Client: What surface does this nanobody cover on its target, pyridoxal 4-dehydrogenase from Enterobacterales?

Target: MSGLLAGKRIVVTGAARGLGRSFAAAVAQAGASVVMCDILAEELQDSAASLREQGAQVEAQVIDLASPQSITAAFSAIAKGGAIDGLVNNRRDGNRCRWQNHDGIRH

Starting binder: EVQLVESGGGLVQTGGSLRLSCTASGSISNLLGMGWYRQVPGTQYELVAGITSAGNIEYEDSVKGRFTISRDNAKNTLYLQMNSLKPEDTGMYYCAGLSVRSLETSWGQGTQVTVSS

Structure prediction before any mutation:
Amino acid sequence: MSGLLAGKRIVVTGAARGLGRSFAAAVAQAGASVVMCDILAEELQDSAASLREQGAQVEAQVIDLASPQSITAAFSAIAKGGAIDGLVNNRRDGNRCRWQNHDGIRH
Amino acid sequence: EVQLVESGGGLVQTGGSLRLSCTASGSISNLLGMGWYRQVPGTQYELVAGITSAGNIEYEDSVKGRFTISRDNAKNTLYLQMNSLKPEDTGMYYCAGLSVRSLETSWGQGTQVTVSS
């Protein structure tokens, strides 16, 4: 797994804690830079800082996935930081949090 | 894309045990991570337990010491051993997996766990 995602930039939702945080760590360990997303702003910053201390290339982006306006603003900010190569969505399917897995961002 | 099928749910009394299985349609060695979520009807989904390809394991605080996540790469199966079950563990349990190649999260259809008094 190490280096398999080298040079990739991956968005991970639900990344402040739990399985999403663990997936963010695994994606980073595979060589990616990670944009960690969550509504839990303080916990997200703490988790991102913890992963950075472990050598991960991560950034934090607060997003409210129930708000189309928040989604649009967050992804615009993310896109300004470079291309997005993939999305890991840690929310159970069938709700409002669906994104496409390619360079483009869909709302 | 990997397909996941959960099994092993059922009705059990408080203090009982169940073992959930999640069988994948492809090799779980190609997954960056897998996990179990649960939902009580009318509530949000919550993490129960997760395991990454590197072997890192995380549990929800309320299940620590009672639940054990494990995997068998040869059988392409993720397990959740659930001991000392409580009524508050009742819910629909879902398996999820993150593909290394597609970066898509796949979800199973769920298996019901009901813990009676």

Consultant: A largely hydrophobic helix face, with neighbouring strands and loops. All structures and binding verdicts here come from computation, not experiment. Numbering is sequential along each chain, and mutations are always in the binder.

Client: Would you expect Asn30 to Leu with Leu103 to Ile to loosen the hold?

Consultant: No, the predicted hold is about unchanged, so the start remains the incumbent. Originally, Asn30 in CDR1 grazes target Met1 and Leu103 in CDR3 packs against target Ile10. The candidate's placement is uncertain, so its contacts are unknown.

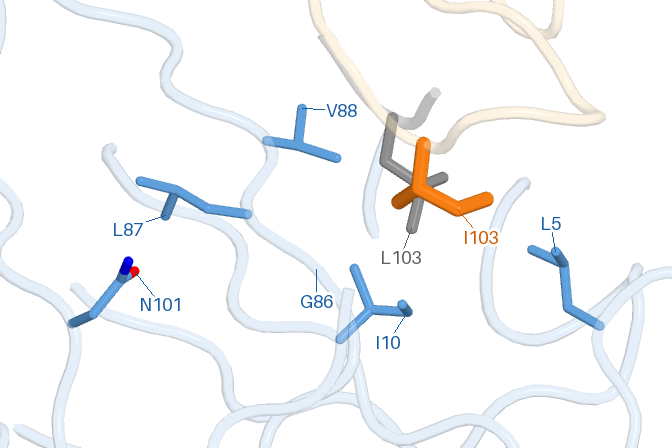
Leu103 to Ile near target Ile10 and Val88, with old side chains gray, new ones orange and target residues blue. In every panel, a dashed line is a polar contact in that particular model; the description keeps to bonds found in a majority of the models.

Client: Categorise Val100 to Ile with Leu103 to Ala.

Consultant: Affinity-reducing, by prediction. Val100 in CDR3 rests against target Met1 and Leu4. Alanine may be too short to replace Leu103, but no reliable pose emerges to show it.

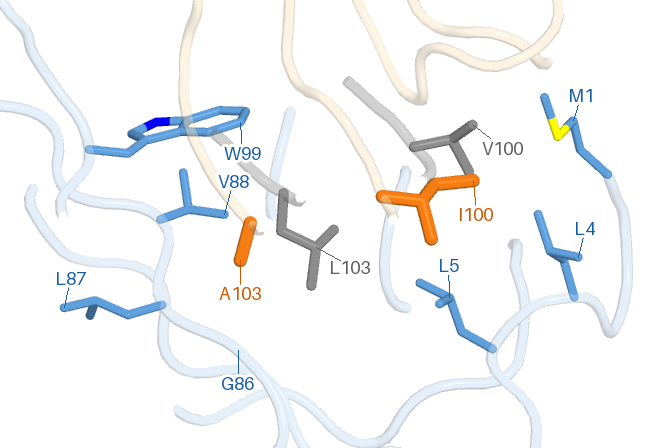
Leu103 to Ala and Val100 to Ile near target Leu4 and Val88.

Client: What do Leu98 to Asp and Leu103 to Ile do to affinity?

Consultant: Lower it, in the model, leaving no dependable pose. Leu98 in CDR3 lies against target Phe23 and Val88, where burying a charge is probably costly.

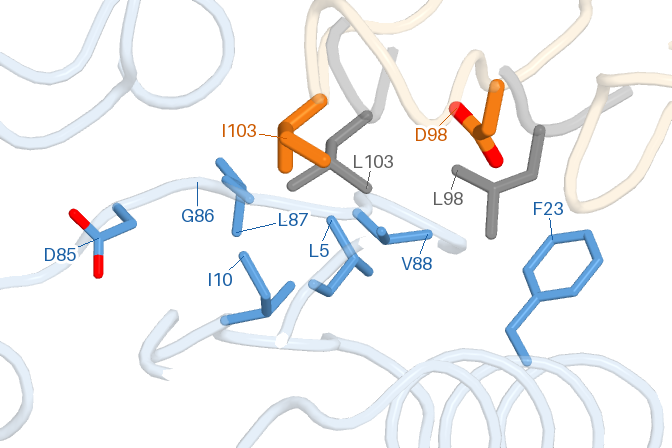
Leu103 to Ile and Leu98 to Asp near target Ile10 and Phe23.

Client: Do Leu32 to Tyr and Gly50 to Leu give the target a stronger partner?

Consultant: No, a weaker one is predicted. Leu32 in CDR1 contacts target Met1, and Gly50 in CDR2 skims target Leu19. Either larger residue might crowd the interface, though the pose is unresolved.

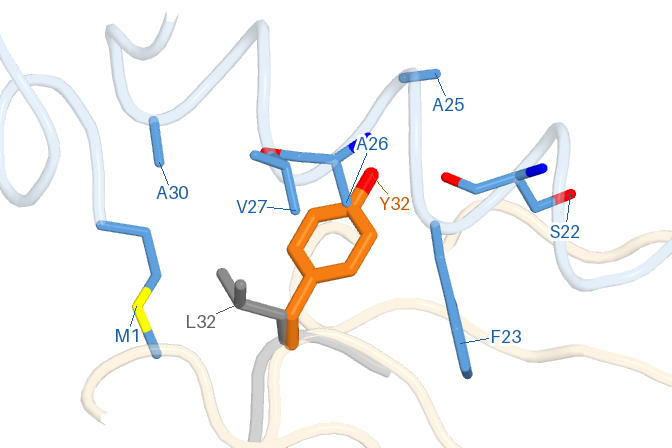
Leu32 to Tyr, overlaid on the earlier pose, near target Met1 and Val27.

Client: Is Leu103 to Tyr with Thr105 to Ser predicted to bind better?

Consultant: No, worse, with uncertain placement. Tyrosine may fit poorly where leucine meets target Ile10, while serine removes a methyl from a CDR3 residue just reaching target Val88, Asn89 and Asn90.

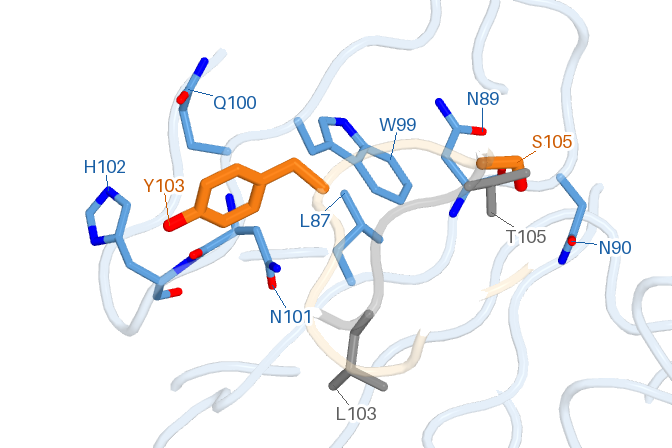
Leu103 to Tyr and Thr105 to Ser, overlaid on the earlier pose, near target Leu87 and Asn90.

Client: Would Ser29 to Ala, Gly33 to Ser and Ser53 to Ala loosen the hold?

Consultant: Yes, it is expected to loosen. Both original serines, in CDR1 and CDR2, brush target Met1, and Gly33 brushes target Phe23. With no trustworthy new pose, these faint contacts explain little.

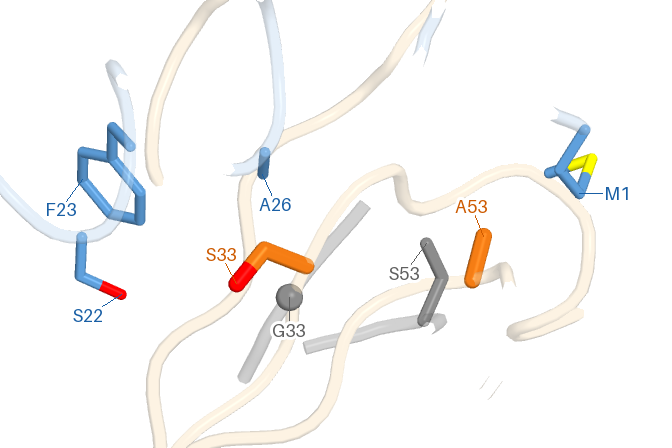
Gly33 to Ser and Ser53 to Ala near target Met1 and Phe23.

Client: How would you categorise Ser29 to Asn with Asn30 to Ile?

Consultant: Predicted affinity-neutral, so neither is kept. Position 29 still grazes target Met1, while position 30 loses that touch. Binder Leu32 picks up target Val27 without evident benefit.

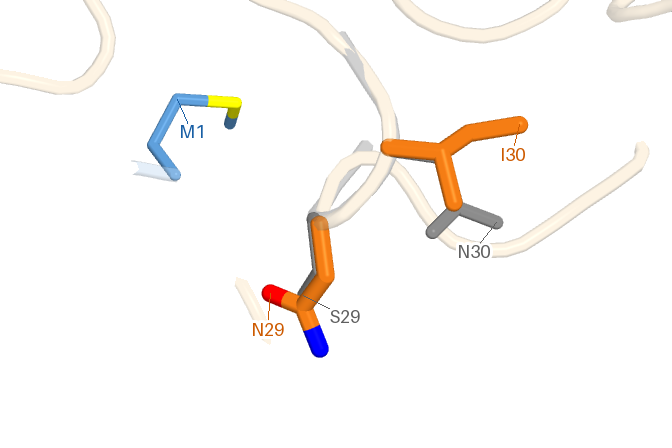
Ser29 to Asn and Asn30 to Ile near target Met1.

Client: Tell me what Gly33 to Ile and Met34 to Phe do to affinity.

Consultant: They lower predicted affinity, and the pose is unclear. Both original CDR1 residues lightly touch target Phe23, and Met34 also target Leu19. Added bulk may distort the loop.

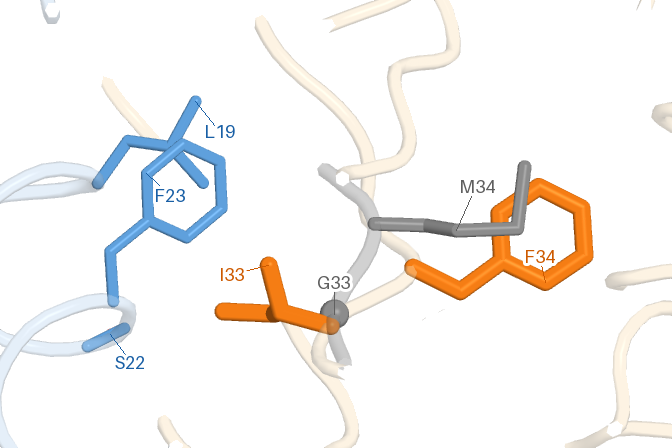
Gly33 to Ile and Met34 to Phe near target Leu19 and Phe23.

Client: Do Asn30 to Glu and Leu98 to Pro make a stronger partner?

Consultant: No, a weaker one, with no settled pose in the model. Asn30 is peripheral, so I suspect proline, which restricts the backbone and removes leucine's reach toward target Phe23 and Val88.

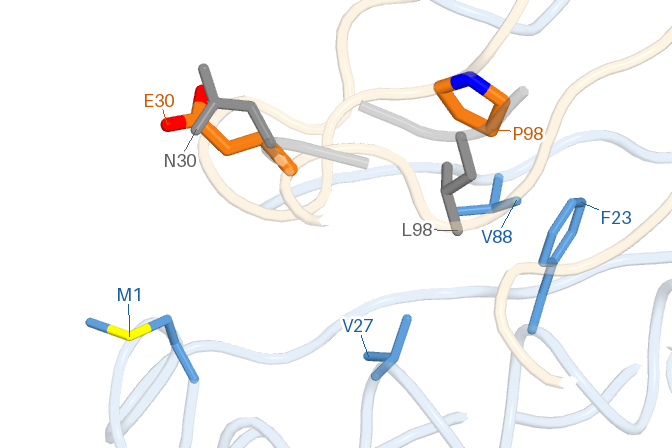
Leu98 to Pro and Asn30 to Glu near target Phe23 and Met1.

Client: Is Asn30 to Thr with Ile51 to Leu the better binder?

Consultant: No, predicted comparable, and the incumbent stays. Threonine skims target Met1 as asparagine does, and position 51 in CDR2 makes no lasting contact either way. Binder Leu32 again gains target Val27.

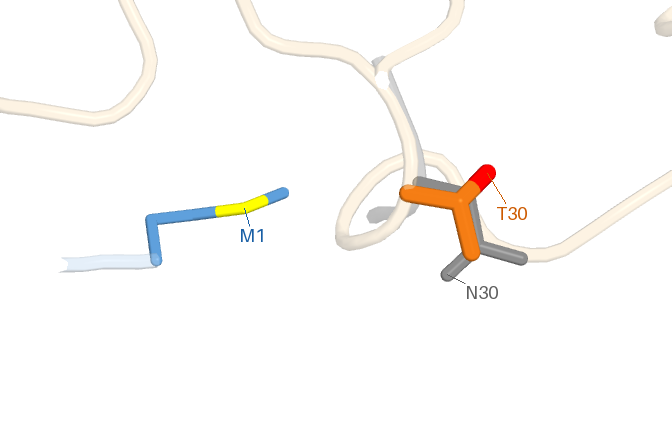
Asn30 to Thr near target Met1.

Client: Would you expect Val100 to Ala with Thr105 to Ile to loosen the hold?

Consultant: No, the predicted hold tightens greatly, making this the incumbent. Ala100 keeps target Met1 but loses Leu4. Where threonine only grazes, Ile105 packs against target Phe23, Val88 and Asn90, plausibly because a larger nonpolar group suits that patch. Binder Leu32 also gains target Val27, and binder Thr52 hydrogen-bonds to target Gln29. Neither mutation is tested alone.

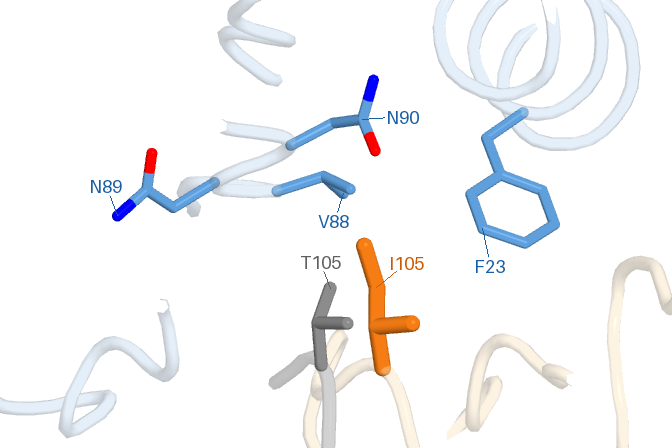
Thr105 to Ile near target Phe23, Val88 and Asn90.

Client: Categorise Leu32 to Lys with Gly35 to Trp.

Consultant: Strongly affinity-reducing, by prediction, with no reliable pose. Lysine puts charge where leucine meets target Met1 and Val27, and tryptophan may not fit where CDR1's Gly35 brushes target Leu19.

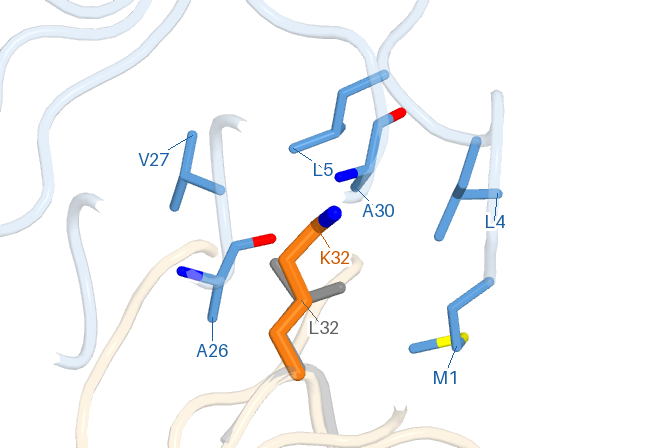
Leu32 to Lys, overlaid on the earlier pose, near target Met1 and Val27.

Client: What do Gly35 to Leu and Leu103 to Ser do to affinity?

Consultant: Lower it sharply in the model, leaving placement uncertain. Leu103 now covers target Ile10, Gly86 and Val88, which a small polar serine probably cannot do. Leucine at 35 may also be too large.

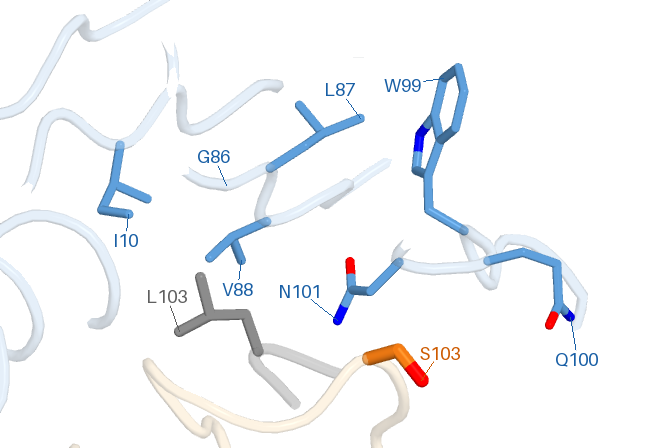
Leu103 to Ser, overlaid on the earlier pose, near target Ile10, Gly86 and Val88.

Client: Do Glu58 to Trp and Gly97 to Tyr make a stronger partner?

Consultant: No, a far weaker one is predicted, without a credible pose. Glu58 in CDR2 forms a salt bridge with target Arg21 and a hydrogen bond with target Ser22, and tryptophan lacks its charge. Tyrosine could also crowd CDR3 where Gly97 skims target Phe23.

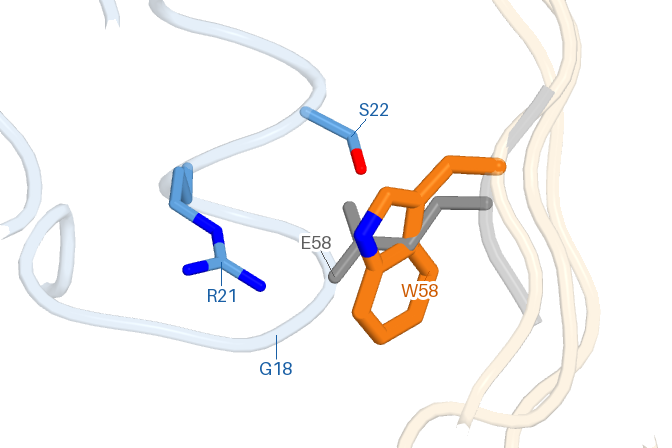
Glu58 to Trp near target Arg21 and Ser22.

Client: Is Ser53 to Leu with Asn56 to Ser the better binder?

Consultant: Yes, predicted better, and both carry forward. In CDR2, Leu53 turns a faint touch on target Met1 into nonpolar packing. Ser56 hydrogen-bonds to target Gln29, which asparagine only brushes. Either could account for the gain.

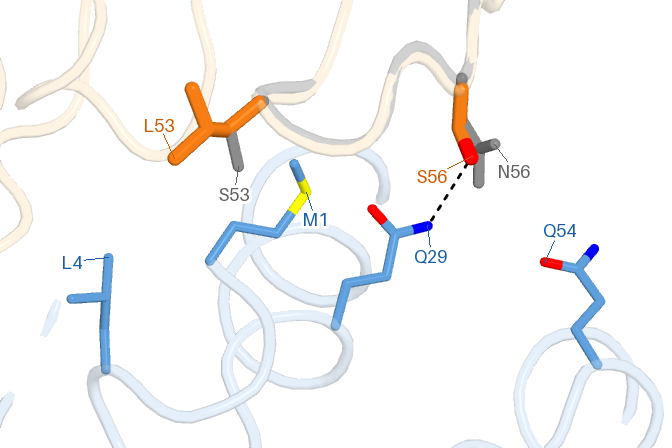
Asn56 to Ser and Ser53 to Leu near target Gln29 and Met1.

Client: Would Leu31 to Phe, Gly35 to Thr and Ala54 to Pro loosen the hold?

Consultant: No, it is predicted to tighten, and all three join the incumbent. Thr35 packs against target Phe23, whereas glycine only skims target Leu19, so a compact side chain may fill a gap. Position 31 in CDR1 still makes no stable contact, and Pro54 in CDR2 touches target Gln29 less than alanine does. Framework Tyr45 gains target Trp99. The credit cannot be divided.

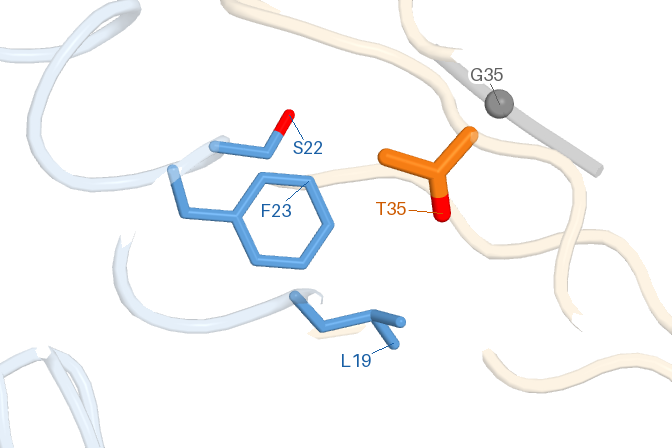
Gly35 to Thr near target Leu19, Ser22 and Phe23.

Client: Categorise Leu32 to Tyr with Ser56 to Asp.

Consultant: Strongly affinity-reducing in the model, with the pose unresolved. Tyrosine may overfill leucine's place against target Val27 and Ala30, and aspartate cannot donate a hydrogen bond to target Gln29 as serine can.

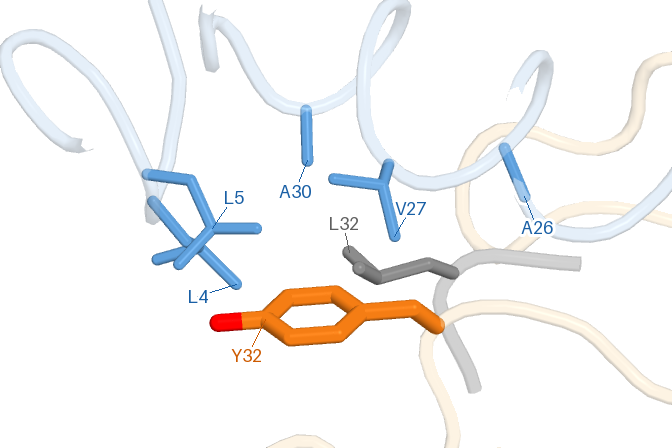
Leu32 to Tyr, overlaid on the earlier pose, near target Val27 and Ala30.

Client: Which design comes out best?

Consultant: The incumbent with Phe31, Thr35, Leu53, Pro54, Ser56, Ala100 and Ile105. Its predicted binding is far better than the start's, with a confidently modelled interface.

Final binder: EVQLVESGGGLVQTGGSLRLSCTASGSISNFLGMTWYRQVPGTQYELVAGITLPGSIEYEDSVKGRFTISRDNAKNTLYLQMNSLKPEDTGMYYCAGLSARSLEISWGQGTQVTVSS

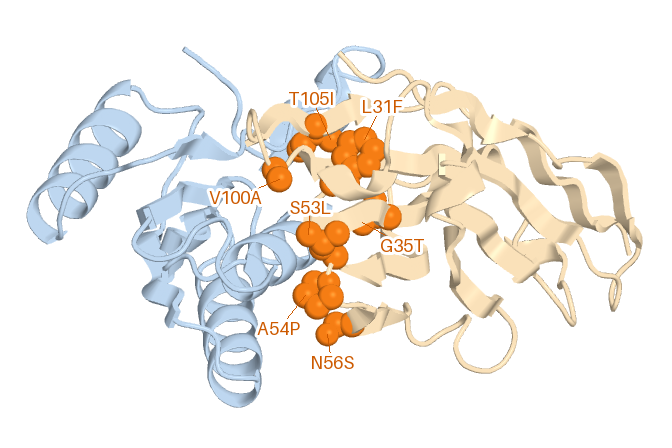
The final complex, target pale blue and binder pale orange, with changed side chains as orange spheres.

Client: What does this target want from a binder?

Consultant: The predictions favor medium-sized aliphatic side chains at the centre: binder Leu98 and Ile105 on target Phe23 and Val88, Leu103 on target Ile10, and Leu32 on target Val27 and Ala30. Compact Thr35 adds to the packing on target Phe23.

At the edge, the binder's Thr52 and Ser56 offer hydroxyls to target Gln29. Its framework matters too: Tyr37, Leu47 and Trp107 cover target Leu19, while Tyr45 and Tyr94 meet the target's Arg98 and Arg92, respectively.

The predictions argue against charge at binder positions 32 and 98, shrinking Leu103, replacing Glu58 with an aromatic, and bulk at 32, 33, 35, 50 or 97. Each warning is an inference from combined mutations.